# Designing a minibinder against a type II haloacid dehalogenase

A leucine on one of the target's helices offers a greasy foothold among polar neighbors, and the starting design lays its strands across it. The target is a type II haloacid dehalogenase from Bacillaceae, and the binder is an 89-residue miniprotein.

Target sequence: MKYRAYVFDVYGTLFDVYSISEKCTYYFGDKGISISQSWRQKQLEYCFLRQIIGTYIPFHEITKNALQYVCTVEQVYITEEIITDLLQAYHYLSLFTEVKQALEMLQSETLVVFSNGSVDMLLPLLNNSGLTSYFHYIVSVDEIKQYKPSPLAYQHVCNRLNMQPKEILFLSSNTWDIVGASQFGFQTAWINREKATMDLLDVTPNYMVNNLQELIVQQK

Starting binder: MKKEDEKLVFVYLLDERGKILKQLYLLVPKDTSKEEVEEMAEEAAKEFDGVKEVKFAVVDAENFPSKKDVKVKEKKLGGRTYYVIEYED

Folding the sequences together gives this model.
Amino acid sequence: MKYRAYVFDVYGTLFDVYSISEKCTYYFGDKGISISQSWRQKQLEYCFLRQIIGTYIPFHEITKNALQYVCTVEQVYITEEIITDLLQAYHYLSLFTEVKQALEMLQSETLVVFSNGSVDMLLPLLNNSGLTSYFHYIVSVDEIKQYKPSPLAYQHVCNRLNMQPKEILFLSSNTWDIVGASQFGFQTAWINREKATMDLLDVTPNYMVNNLQELIVQQK
Amino acid sequence: MKKEDEKLVFVYLLDERGKILKQLYLLVPKDTSKEEVEEMAEEAAKEFDGVKEVKFAVVDAENFPSKKDVKVKEKKLGGRTYYVIEYED
Repeated sequence: MKYRAYVFDVYGTLFDVYSISEKCTYYFGDKGISISQSWRQKQLEYCFLRQIIGTYIPFHEITKNALQYVCTVEQVYITEEIITDLLQAYHYLSLFTEVKQALEMLQSETLVVFSNGSVDMLLPLLNNSGLTSYFHYIVSVDEIKQYKPSPLAYQHVCNRLNMQPKEILFLSSNTWDIVGASQFGFQTAWINREKATMDLLDVTPNYMVNNLQELIVQQK
Repeated sequence: MKKEDEKLVFVYLLDERGKILKQLYLLVPKDTSKEEVEEMAEEAAKEFDGVKEVKFAVVDAENFPSKKDVKVKEKKLGGRTYYVIEYED
């Protein structure tokens, strides 16, 4: 057994965050796609800033604040009803197509969710997608109020699993998360969903693949 | 209390390290507080060995599993009627 656990990031890794762009287009027309892109970018920026500044708030609140900011900048019509509906879309993000099959092929392994998302976002999302039965652990940074890529976030996973970092394969599409996990000592698989370039932060992932199926093939 | 005035809660039952032991749903009145939901989940958890923690979230009624047989148990807490819904693994 090469790894004692497979630890999965959620947003951008298992689920396509930009699948909300359809609902953004419904409300905002021609600006919908740019708003959905700016919304995700601002959401991540606020996670990093809140971690650095030390003013933690849950991911649901960050997601709302990011939407409000982007809508203000774009000068689009917004109401509390529209905000609520867009936030609820995070319960219905699309899975990447190979995810269920890949998790089925790994069903004999210990499978773990590790996310910046709070429980009130993660549980509906996993439930709506039919993924809840695959995972043995669902670990949220909200449990310790420390956003990735804080080393304390990765330490928390190791504490929950009672495992050393080198025993764990961490899977993420987000380069900053791969960097954080690798610097902490995890074995890492970068799931390069967008054909991006790896950040120049002195980290080389153990695996670089385009999707989870390719990772499983490389594990054989 | 009207059925349309209810909300569905998805619950994970966890061991001391956060491993998922069981999944279930609660059907509770819409005005049920988070604290009351936690108590209901903890009461339901007493039927299962090894549970040390519960995690839960309100979910849409459409999330109800349609492919499995479910067992429904009527319960009361503080004069409130609620339902524990389990499915077989």

Every structure and outcome here comes from computational prediction, with no assay behind it. Each design is compared with the parent sequence, the best one so far.

That leucine is the target's Leu123, touched at the start by binder Tyr12 and Ala57. Nearby, binder Ile20 forms a backbone hydrogen bond with target His136, while binder Asp60 reaches target Gln88 and Tyr92.

## The first strand, its loop and the binder's tail

The first design combines Y12E, R17L and V58I and is predicted to bind more weakly. No reliable pose emerges, so only the old contacts can guide us. Binder Tyr12 rests against target Leu123, Thr132 and Ile138, a largely nonpolar patch that probably suits glutamate poorly. Binder Arg17 hydrogen-bonds to the backbone of target Asn159, which leucine's side chain cannot do, while binder Val58 only grazes target Pro124. The blame cannot be divided, and all three edits are dropped.

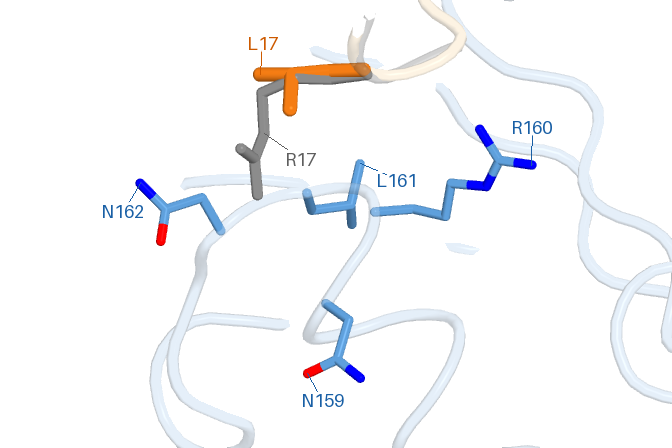
R17L near target Asn159, Arg160, Leu161 and Asn162, with the old side chain gray, the new one orange and target residues blue. Throughout, dashed lines are the polar contacts of just the one model drawn; the text goes by what most predictions agree on, which may be fewer bonds.

With D89N, the modelled interaction gets stronger. The edit removes a negative charge from the binder's last residue, but neither side chain holds a steady contact with the target, so the contacts leave the gain unexplained. This design becomes the parent sequence.

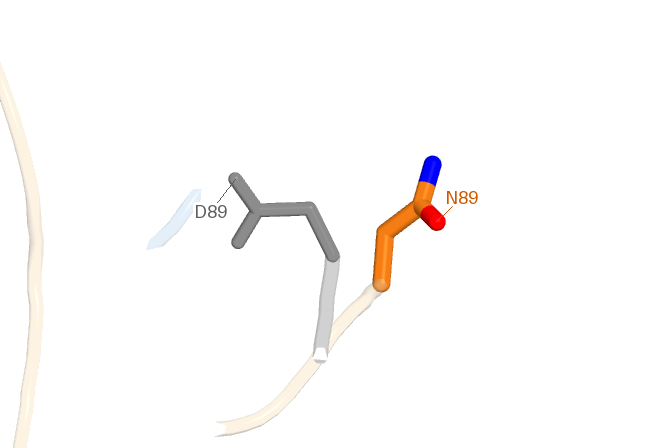
D89N, with no target residue close enough to be drawn.

## Across the binder's sheet

Q23K, K55Q and D60E together are strongly favored by the calculation. In the binder's second strand, Gln23 hydrogen-bonds to target Thr132, whereas lysine reaches both Thr132 and Ser133. In the third strand, Gln55 keeps lysine's hydrogen bond to the backbone of target Ile138 but gives up the salt bridge to Glu143. Binder Glu53 also gains a salt bridge with target Arg160.

In the following loop, binder Asp60 hydrogen-bonds to target Tyr92. Glutamate, one carbon longer, instead bonds to target Gln88 and His91 and lies against both of them and Tyr92. That extra reach is a plausible benefit, though no edit is tested alone. All three are carried forward.

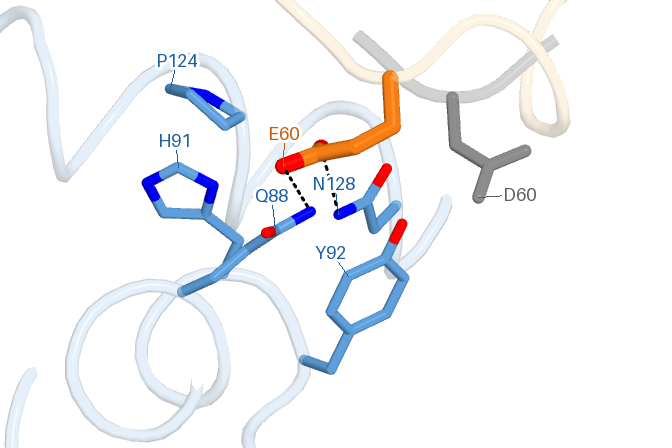
D60E among target Gln88, His91, Tyr92, Pro124 and Asn128.

F10L, in the first strand, is predicted to be advantageous. Phenylalanine touches target Leu123 and Thr132, and leucine keeps only Leu123. Elsewhere, binder Glu62 settles against target Tyr92, while binder Tyr12, Tyr25 and Ala57 each lose some packing. The smaller hydrophobic side chain may let the sheet seat more comfortably, a reminder that more contact need not mean a better fit. Leu10 joins the parent sequence.

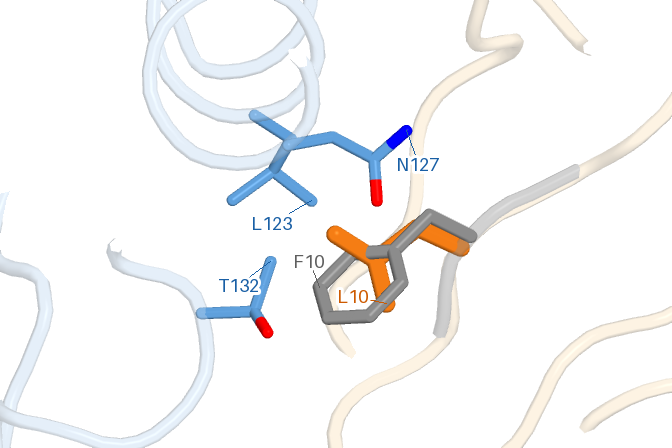
F10L beside target Leu123, Asn127 and Thr132.

## The loop along target His136

The combination L10Q, R17G and I20T is predicted to bind much more weakly, and the model cannot place it with confidence. In the parent sequence, Leu10 covers target Leu123, Arg17 engages target Asn159 and Asn162, and Ile20 lies against target His136 and Ile138. Making two hydrophobic contacts more polar while deleting the arginine side chain could undermine several supports at once. None of these edits is kept.

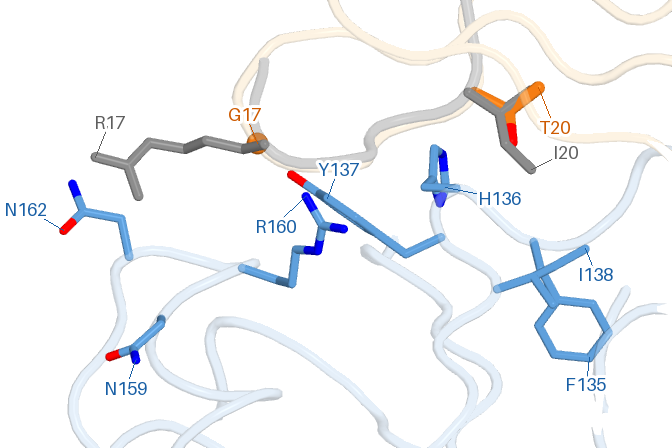
I20T and R17G, overlaid on the parent's pose, near target His136, Tyr137, Ile138, Asn159 and Asn162.

The calculation heavily disfavors G18N, I20K and E60K together, again without a dependable pose. Binder Gly18 only brushes the target, but lysine at binder position 20 would bring a charge beside target Ile138. Lysine at binder position 60 also cannot accept hydrogen bonds as glutamate can from target Gln88, His91 and Asn128. Any of the edits may contribute, and the parent sequence stands.

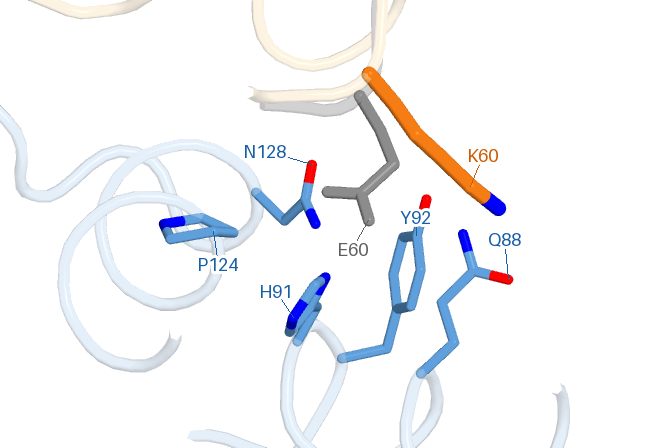
E60K, overlaid on the parent's pose, among target Gln88, His91, Tyr92, Pro124 and Asn128.

## The polar rim

Q55L is predicted to be tolerated, with no real change. Binder Gln55 touches target Val119 and hydrogen-bonds to the backbone of Ile138, while leucine makes nonpolar contact with both. The added packing may offset the lost bond. Without a gain, Gln55 stays.

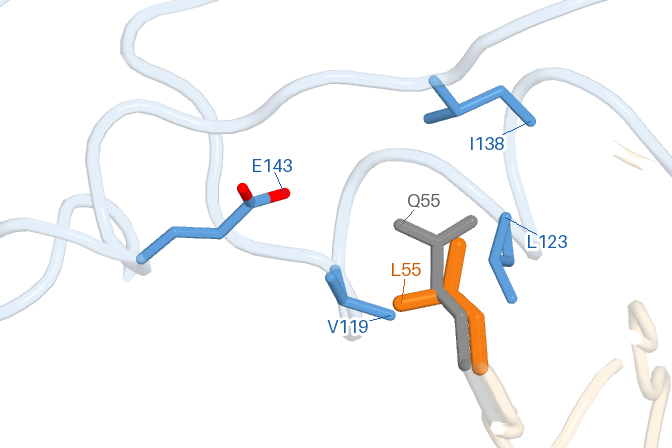
Q55L beside target Val119, Leu123, Ile138 and Glu143.

For E53Q, the modelled interaction is about as strong as before. Binder Glu53 forms a salt bridge with target Arg160, whereas glutamine finds no lasting partner. Binder Arg17 and Gly18 pick up backbone hydrogen bonds to that arginine, perhaps compensating. The salt bridge appears dispensable, though Glu53 is retained.

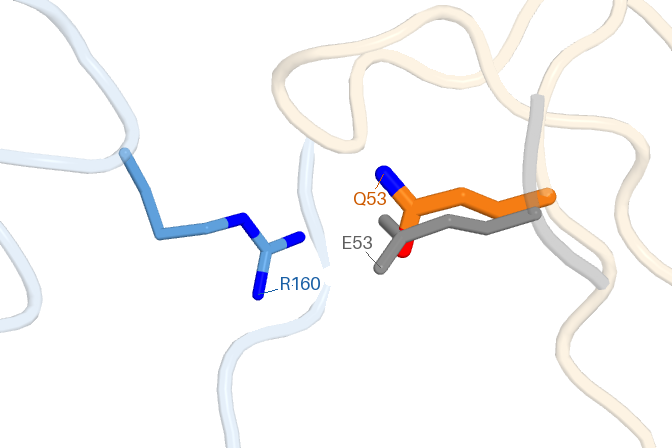
E53Q and target Arg160.

The calculation is likewise indifferent to K23S. Serine loses lysine's hydrogen bonds to target Thr132 and Ser133, while binder Tyr12 gains packing on Thr132 and binder Asn63 on target Asn128. Hydrogen bonds at a rim compete with water, which may explain their small worth here. Lys23 remains.

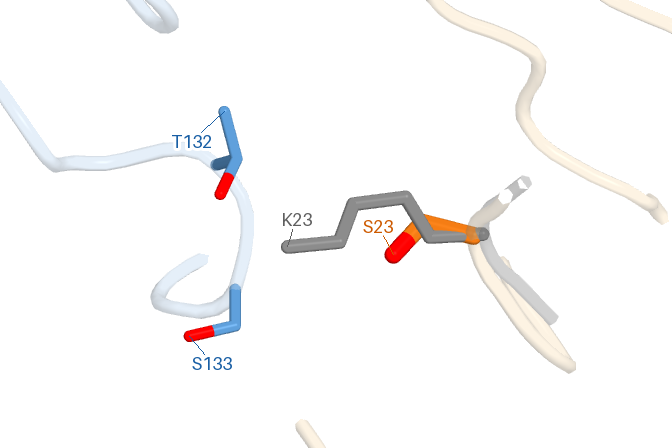
K23S near target Thr132 and Ser133.

## The strands over the central helix

K23Y, Y25P and E62F in one design are predicted to be severely damaging, leaving no trustworthy pose. The edits replace the binder's hydrogen-bonding groups at Lys23 (to target Thr132 and Ser133), Tyr25 (to Asn127) and Glu62 (to Tyr92). Proline lacks a backbone amide hydrogen and often disrupts strands, making it a reasonable but unproven suspect. The design is set aside.

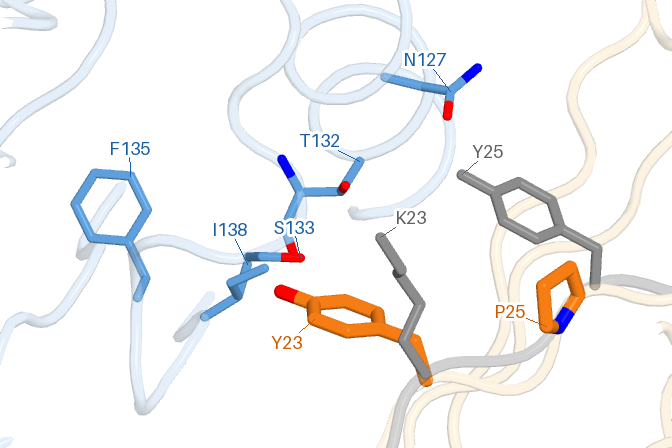
K23Y and Y25P, overlaid on the parent's pose, near target Asn127, Thr132, Ser133, Phe135 and Ile138.

F56M leaves predicted binding essentially unchanged. Both side chains at this third-strand position only skim target Val119 and Leu123. Because side chains alternate faces along a strand, and binder residues 55 and 57 face the target, residue 56 probably points into the binder, where methionine can stand in as a hydrophobic filler. Phe56 is kept.

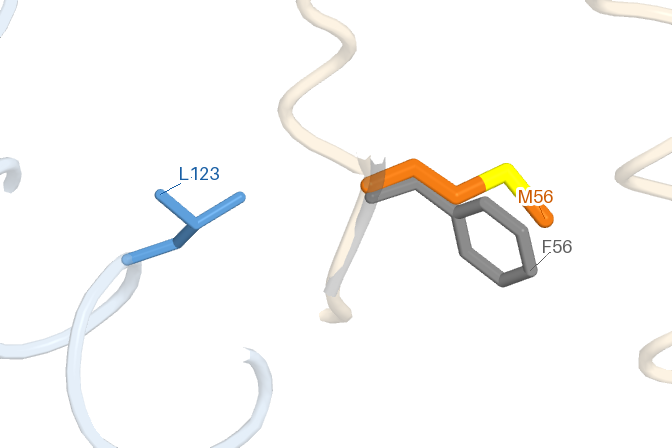
F56M and target Leu123.

With A57P, the modelled interaction gets far weaker. Binder Ala57 sets its small methyl group against target Val119 and Leu123, while the proline version has no credible pose. The ring likely distorts the strand or crowds this close approach, so alanine stays.

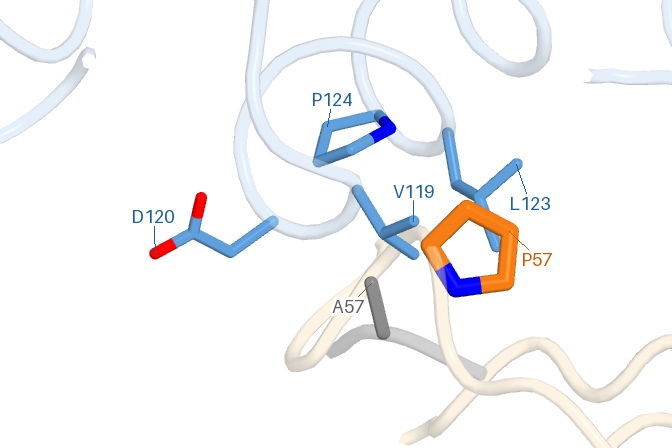
A57P, overlaid on the parent's pose, near target Val119, Asp120, Leu123 and Pro124.

F56H is strongly disfavored by the calculation. Histidine skims target Val119 and Leu123 just as phenylalanine does, and binder Asn63 even gains contact with target Asn128, so the contacts do not explain the loss. Since methionine is tolerated, a polar ring may be unsettling the binder's own hydrophobic packing. The edit is discarded.

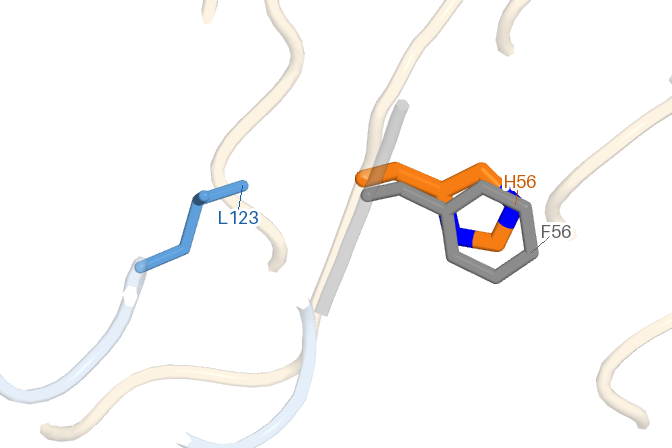
F56H and target Leu123.

## The loop facing target Tyr92

A design carrying V59I, E60R and E62P is predicted to bind far more weakly. Binder Ile59 keeps valine's contact with target Pro124 but loses Asn127. Arg60 merely touches target Gln88, giving up glutamate's hydrogen bonds to Gln88, His91 and Asn128, and Pro62 abandons target Tyr92. Contacts shift elsewhere too, including the loss of binder Ala57's packing on target Val119. Dismantling the loop's polar network is a likely cause, although the edits are not separated. None is carried forward.

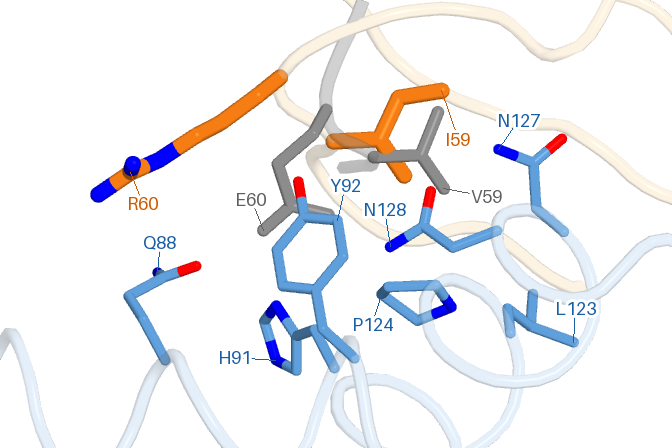
E60R and V59I near target Gln88, His91, Tyr92, Pro124, Asn127 and Asn128.

## The edges near target Thr132 and Arg160

K23M is predicted to be neutral. Methionine preserves lysine's packing against target Thr132 without its hydrogen bonds, and binder Glu62 loses its packing on target Tyr92. As with serine, the positive charge seems unnecessary, but the parent sequence is unchanged.

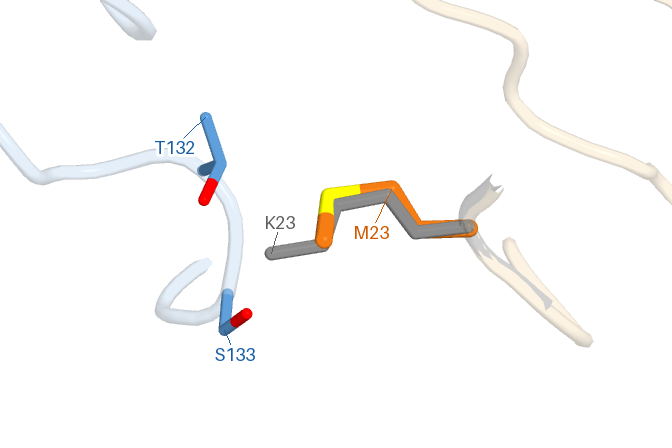
K23M near target Thr132 and Ser133.

On its own, G18N is predicted to bind more weakly. Glycine hardly meets the target, whereas asparagine rests against target Arg160 and makes a backbone hydrogen bond to it. Binder Lys19 gains contact with target His136, and binder Glu53 loses its salt bridge. E53Q sheds that bridge harmlessly, so a better guess may be that the loop benefits from glycine's small size and backbone freedom. Gly18 is retained.

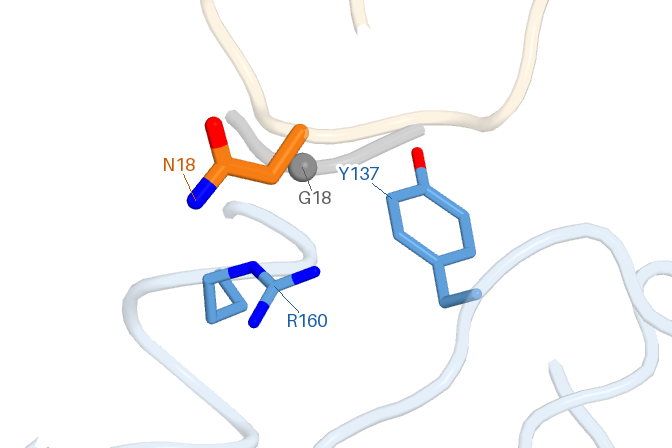
G18N beside target Tyr137 and Arg160.

K23L makes no appreciable difference to the modelled interaction. Leucine touches target Thr132 but cannot make lysine's hydrogen bonds, and binder Leu10 gains contact with target Asn127. This again suggests a permissive position, and Lys23 stays.

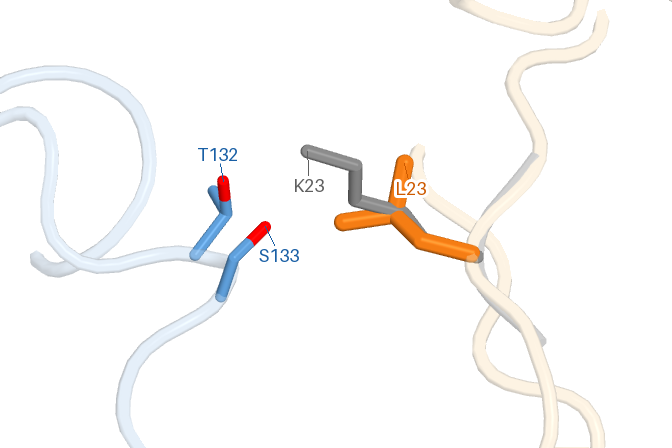
K23L near target Thr132 and Ser133.

## What the target wants from a binder

The best design carries F10L, Q23K, K55Q, D60E and D89N. It has a confidently modelled interface and is predicted to bind much more tightly than the starting design.

Final binder: MKKEDEKLVLVYLLDERGKILKKLYLLVPKDTSKEEVEEMAEEAAKEFDGVKEVQFAVVEAENFPSKKDVKVKEKKLGGRTYYVIEYEN

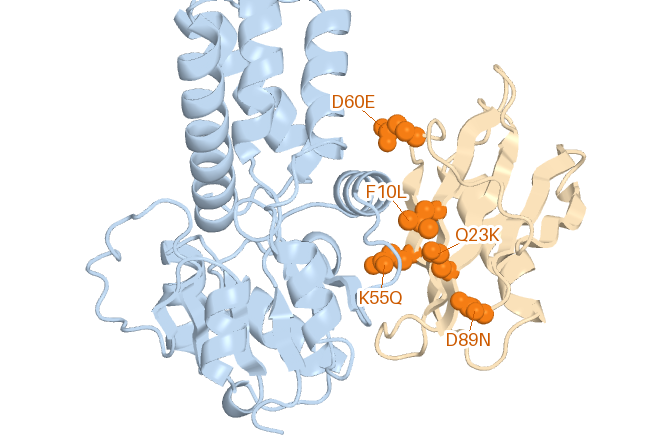
The final complex, with the target pale blue, the binder pale orange and side chains that differ from the start as orange spheres.

The predictions favor a snug hydrophobic center over target Val119, Leu123 and Ile138: leucine rather than phenylalanine at binder position 10, small Ala57, and Tyr12 and Ile20 alongside. On one flank, they favor keeping binder Gly18 in the loop where Arg17 and Ile20 hydrogen-bond to the target backbone. On the other, they favor hydrogen-bond acceptors, with binder Glu60 facing target Gln88, His91 and Asn128, and Glu62 facing Tyr92. The evidence for binder positions 12, 17, 20, 60 and 62 comes only from combined edits and is less certain.

The rim allows more freedom. Binder position 23 accepts lysine, serine, methionine or leucine, position 53 glutamate or glutamine, and position 55 glutamine or leucine. Away from the target, asparagine is favored over aspartate at position 89.

The calculation argues against proline in the contacting strands, asparagine at binder position 18, and histidine in place of hydrophobic phenylalanine or methionine at 56. More tentatively, it disfavors polar or charged replacements in the hydrophobic center and a positive charge at binder position 60.